# Side-chain swaps in an antibody against a bacterial pterin-4-alpha-carbinolamine dehydratase

The surface covered by this antibody Fv had two sides of opposite charge. On one, the N-terminal tail and the helix after it presented a row of acidic residues. On the other, two further helical stretches offered a lysine and a pair of arginines beside a small, partly nonpolar patch. The target was a putative bacterial pterin-4-alpha-carbinolamine dehydratase. All structures and binding outcomes here came from computation, not experiment.

Target: MSDILSRDEIDDALGKLEGWHHFPDEPSIKKSFEFKSFVRAFGFMSQVALLAEKQNHHPDWSNSYNKLQISLSSHDVNAITTRDIRLATSIEKLPR

Starting Fv: VH: QITLKESGPTLVKPTQTLTLTCTFSGFPLNDVLDGVSWIRQPPGKALEWLASIFKKDRKRYNPSLKSRLTVTKDTSKNQVVLTMTNMDPVDTATYYCARLDEDWFDYWGQGTLVTVSS VL: DIQMTQSPSSLSTSVGDRVTITCRASQDIGGALAWYQQKPGKAPKLLIYDASNLESGVASRFSGSGSGTDFTFTISSLQPEDVATYFCQQGRSSSATFGQGTKLEIK

Numbering is sequential along each chain and follows no antibody scheme. Binder residues are marked heavy or light, and the incumbent is the best design at the time of each trial.

## The heavy loops along the acidic helix

Trial 1 was heavy K56Y, in CDR-H2. The lysine had lain against target D8, E9 and D12, forming a salt bridge with D8. With this swap, the binder was predicted to rank below the incumbent. The tyrosine could not be placed reliably, but removing a positive charge from beside a cluster of carboxylates was a plausible cost.

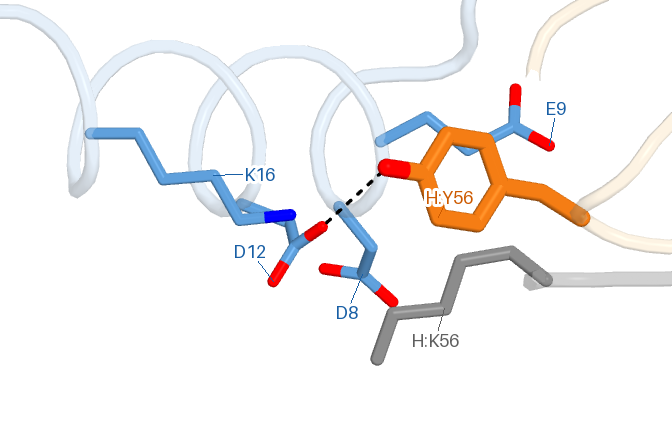
Heavy K56Y, with the old side chain in gray, the new one in orange and target D8, E9, D12 and K16 in blue. Here and below, any dashes link polar atoms that lie close in one sampled model; some don't hold up in repeat predictions, and the text doesn't count them.

Trial 2 made heavy N30R in CDR-H1, where the asparagine's backbone had hydrogen-bonded to target K16. In terms of predicted binding, this was a large step backward. No dependable bound structure emerged. Arginine may have been repelled by K16, or may have disturbed the loop.

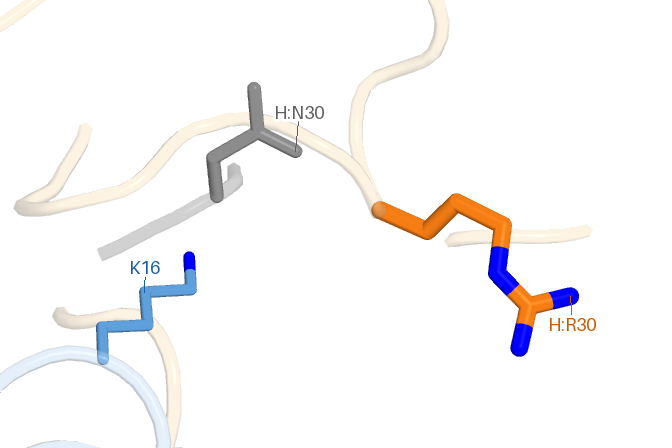
Heavy N30R laid onto the earlier pose, near target K16.

Trial 3 tried heavy K56F, replacing the same lysine that had bridged to target D8. The computed outcome against the incumbent was a large loss. The binding geometry was uncertain, though phenylalanine, like tyrosine, had no charge to offer the acidic helix.

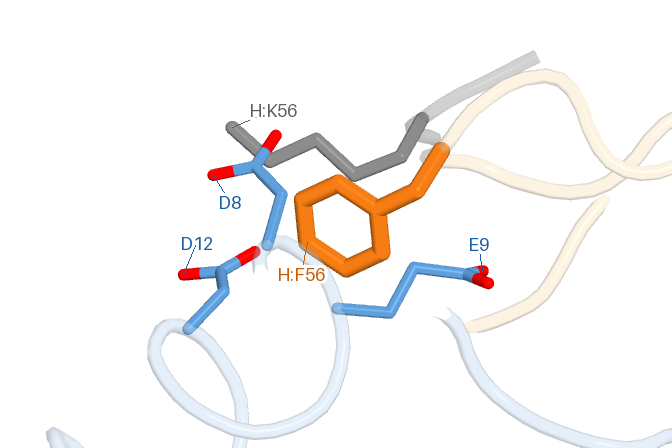
Heavy K56F laid onto the earlier pose, with target D8, E9 and D12.

## Around target K54 and the I85 patch

Trial 4 evaluated light G31W in CDR-L1, where the glycine had shared a backbone-to-backbone hydrogen bond with target K54. This binder was predicted to bind about as strongly as the incumbent, which stayed in place. Tryptophan rested against target E53 and K54 without that bond, so the new packing may have just offset the loss.

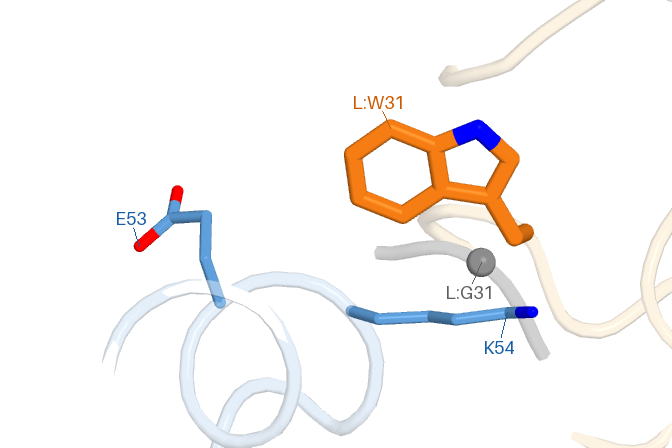
Light G31W beside target E53 and K54.

Trial 5 was heavy L33Y. This CDR-H1 leucine had nestled against target T82, I85 and R86. Predicted affinity declined from the incumbent's. The new contacts could not be assigned with confidence, but a long, rigid ring with a polar tip may have fitted the patch poorly.

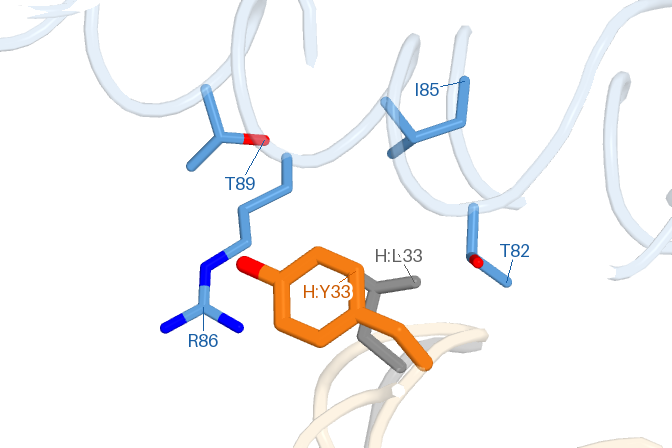
Heavy L33Y with target T82, I85, R86 and T89.

Trial 6 shortened the same leucine with heavy L33V. With valine there, the binder was predicted to rank far below the incumbent. Again the pose was uncertain. Valine was probably too short to reach the patch, and together the two swaps suggested a need for leucine's particular size and shape.

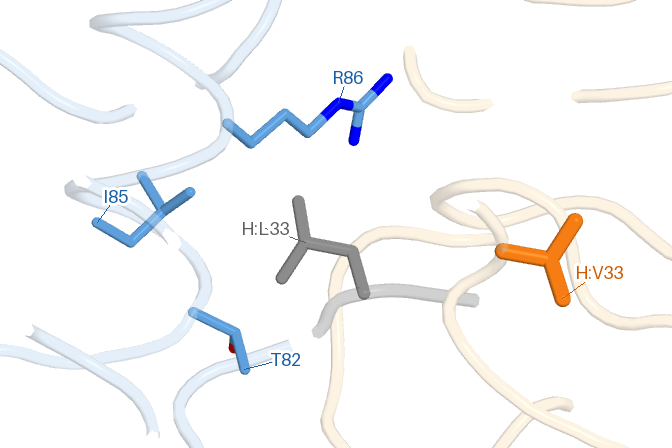
Heavy L33V laid onto the earlier pose, facing target T82, I85 and R86.

## Backbone contacts with the target's lysines

Trial 7 combined heavy F54L, light G31N and light D50S. The phenylalanine had only grazed target D3, and the glycine had bonded to the backbone of target K54. The CDR-L2 aspartate had leaned on K54, hydrogen-bonded to it through its own backbone and formed a salt bridge with target R86. For modelled binding, the set was a large step down from the incumbent. No trustworthy pose resulted. Losing the charge partner for R86 was a reasonable suspect, but none of the swaps was tested alone.

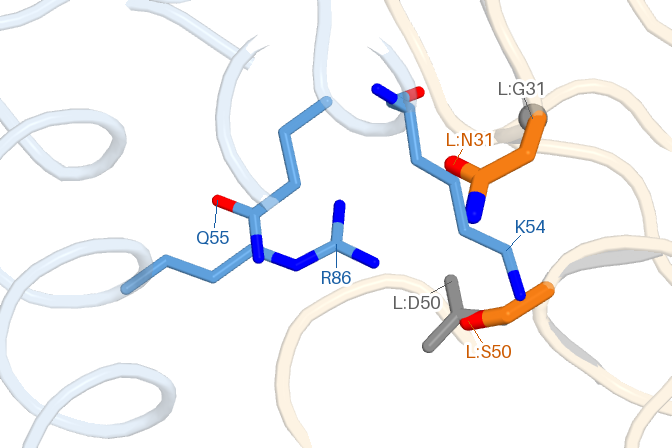
Light G31N and D50S laid onto the earlier pose, with target K54, Q55 and R86.

Trial 8 made heavy N30S, at the asparagine whose backbone had bonded to target K16. Relative to the incumbent, the predicted result was a large loss, and the complex was not reliably modelled. Serine is small and neutral, so bulk or repulsion could not explain both this swap and heavy N30R. Nor did the backbone contact account for them. Asparagine may instead have helped hold CDR-H1 in shape.

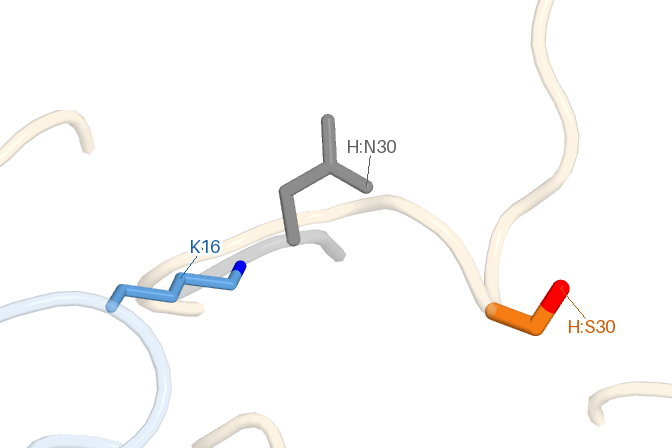
Heavy N30S laid onto the earlier pose, near target K16.

## The CDR3 loops and the target's arginines

Trial 9 evaluated light R92Y in CDR-L3. The arginine had made a backbone-to-backbone hydrogen bond with target M1, bonded to the backbones of target Q55 and N56, and pressed against N56. It had also sat close to the like charge of target R83. The variant was predicted to bind more strongly and became the incumbent.

Tyrosine hydrogen-bonded to both the backbone and side chain of target N56 and packed against N56 and R83. Elsewhere, heavy K56 gained a salt bridge to target D12, while light D50 stopped packing against target K54. The likely benefit was that a repulsive neighbour of R83 had given way to a neutral ring it could lie against.

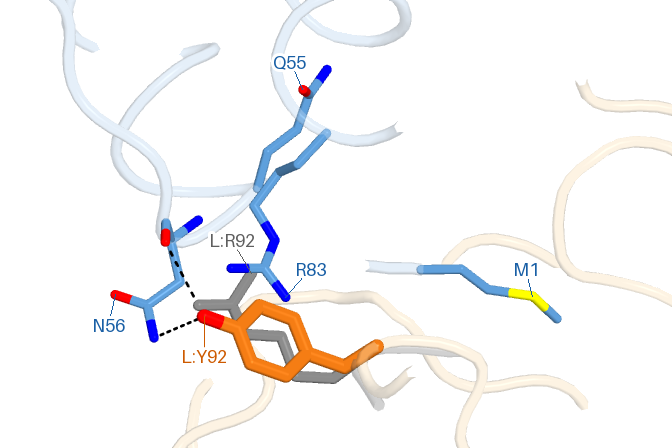
Light R92Y among target M1, Q55, N56 and R83.

Trial 10 was heavy W104Y, at a CDR-H3 tryptophan with no consistent target contact. Computed affinity improved over the incumbent's, and the swap was kept. Tyrosine made no lasting contact either, and heavy R58 lost its packing against target L5. The contacts did not explain the gain, although a smaller ring might have let the loop settle differently.

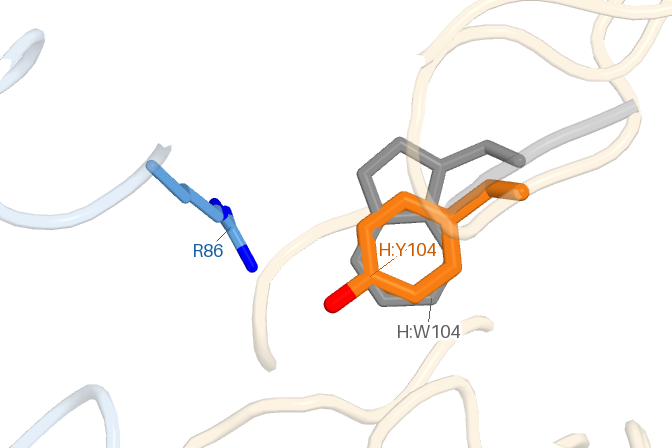
Heavy W104Y with target R86.

## The acidic helix and the CDR-L1 edge

Trial 11 applied heavy K56F to the updated incumbent, whose lysine lay against target D8, E9 and D12 and bridged to both aspartates. With this swap, the binder ranked far below the incumbent in the prediction. The ring touched the same residues but formed no salt bridges. Heavy V32 also lost contact with target D12, and light Y92 lost its bond to the backbone of target N56. Packing alone apparently could not replace the charge.

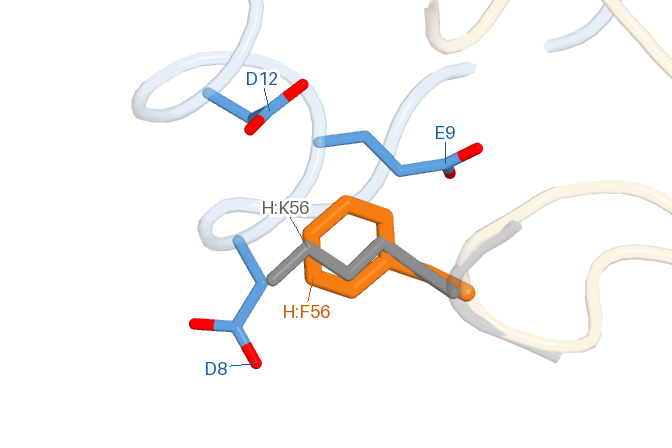
Heavy K56F against target D8, E9 and D12.

Trial 12 made heavy V32H in CDR-H1, where valine had sat against target E9 and D12. In predicted binding, this was a major step backward. The histidine's position remained uncertain, but its larger, polar ring may not have fitted so close to the helix.

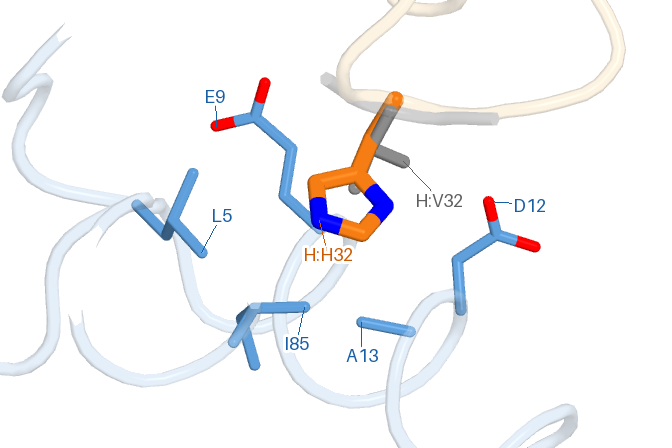
Heavy V32H with target L5, E9, D12, A13 and I85.

Trial 13 combined heavy K55A, light I29Y and light G30L. The CDR-H2 lysine had formed a salt bridge with target D12 while sitting near the positive target K16. Both CDR-L1 residues had brushed target K54 and N56, and the glycine also E53. The computed outcome against the incumbent was a large loss, with no reliable structure to inspect. The missing salt bridge or the added bulk in CDR-L1 could have been responsible, and the trial could not separate them.

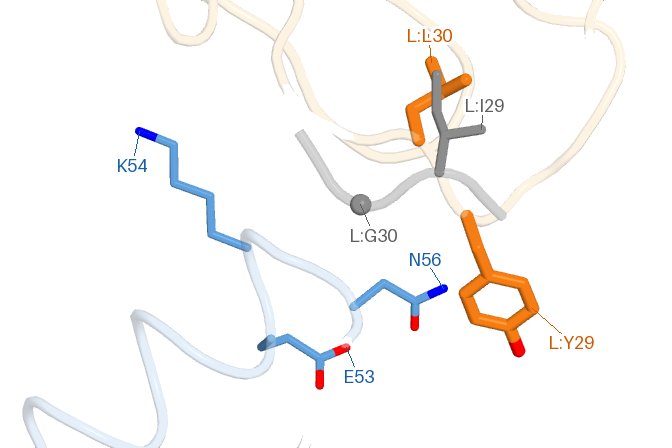
Light G30L and I29Y near target E53, K54 and N56.

## Target K54 and Q55, and the acidic side opposite

Trial 14 evaluated light A32I, at a CDR-L1 alanine that had scarcely reached target K54. This binder was expected to bind more strongly than the incumbent and replaced it. Isoleucine packed against target Q55. Further off, heavy D31 gained a salt bridge to target K16, heavy K55 packed against target D12, and heavy E102 against target R86. The longer side chain probably filled spare room and helped seat the whole Fv.

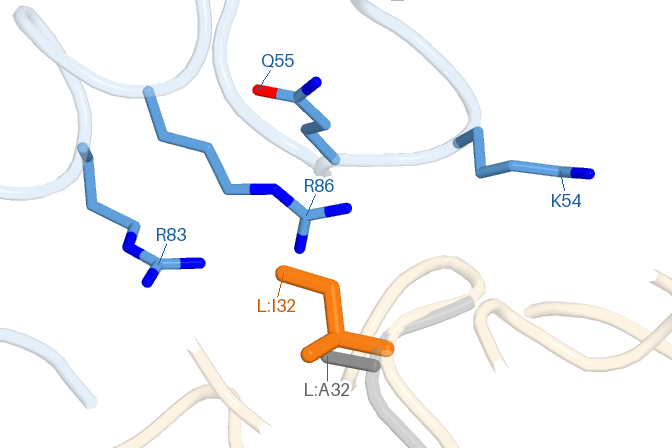
Light A32I with target K54, Q55, R83 and R86.

Trial 15 combined heavy K56F with light S52D and light N53D. The lysine had contacted target D8, E9 and D12, bridging to both aspartates. In CDR-L2, the serine had hydrogen-bonded to target K54, which the asparagine had only skimmed. Predicted affinity improved over the incumbent's, and all three swaps were kept.

Both new aspartates formed salt bridges with target K54, while heavy F56 lay against target D8, E9 and D12 without the lysine's charge pairing. The bridge from heavy D31 to target K16 disappeared, as did the bond from the light D50 backbone to target K54. Since heavy K56F alone had twice fared much worse, the aspartates plausibly outweighed its cost. However, the background had changed and no swap was isolated in it, so the gain belonged to the set.

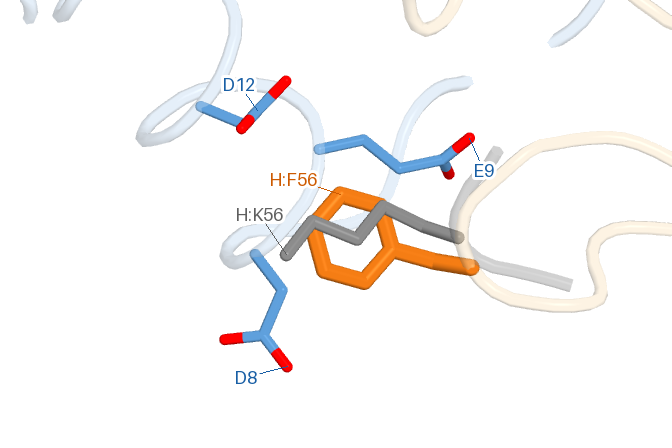
Heavy K56F beside target D8, E9 and D12.

## The whole interface

The best design overall came from trial 15 and was predicted to bind far better than the start, with a confidently modelled interface. It carried heavy K56F and W104Y, and light A32I, S52D, N53D and R92Y.

Final Fv: VH: QITLKESGPTLVKPTQTLTLTCTFSGFPLNDVLDGVSWIRQPPGKALEWLASIFKFDRKRYNPSLKSRLTVTKDTSKNQVVLTMTNMDPVDTATYYCARLDEDYFDYWGQGTLVTVSS VL: DIQMTQSPSSLSTSVGDRVTITCRASQDIGGILAWYQQKPGKAPKLLIYDADDLESGVASRFSGSGSGTDFTFTISSLQPEDVATYFCQQGYSSSATFGQGTKLEIK

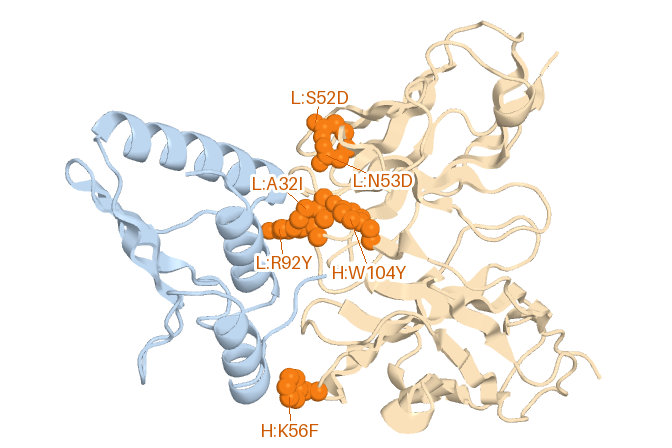
The final complex, with the target in pale blue, the binder in pale orange and side chains that differ from the start as orange spheres.

The predictions favored a binder that answered each side of the target with the opposite charge. Heavy K55, R58 and R60 paired with target D3, E9 and D12. Heavy E102 and D103 and light D50 met the target R83 and R86 pair, and aspartates at light 52 and 53 engaged target K54. The target's N-terminus was held by heavy W49, heavy L100 and light A96 around M1, and by backbone bonds from light G91 and S93.

Elsewhere they favored closely fitted neutral side chains: asparagine, valine and leucine at heavy 30, 32 and 33, isoleucine at light 32, and tyrosine at light 92 and heavy 104. They argued against resizing those CDR-H1 residues, placing a positive charge beside target R83, or trading the heavy 56 lysine for an aromatic ring as a lone swap.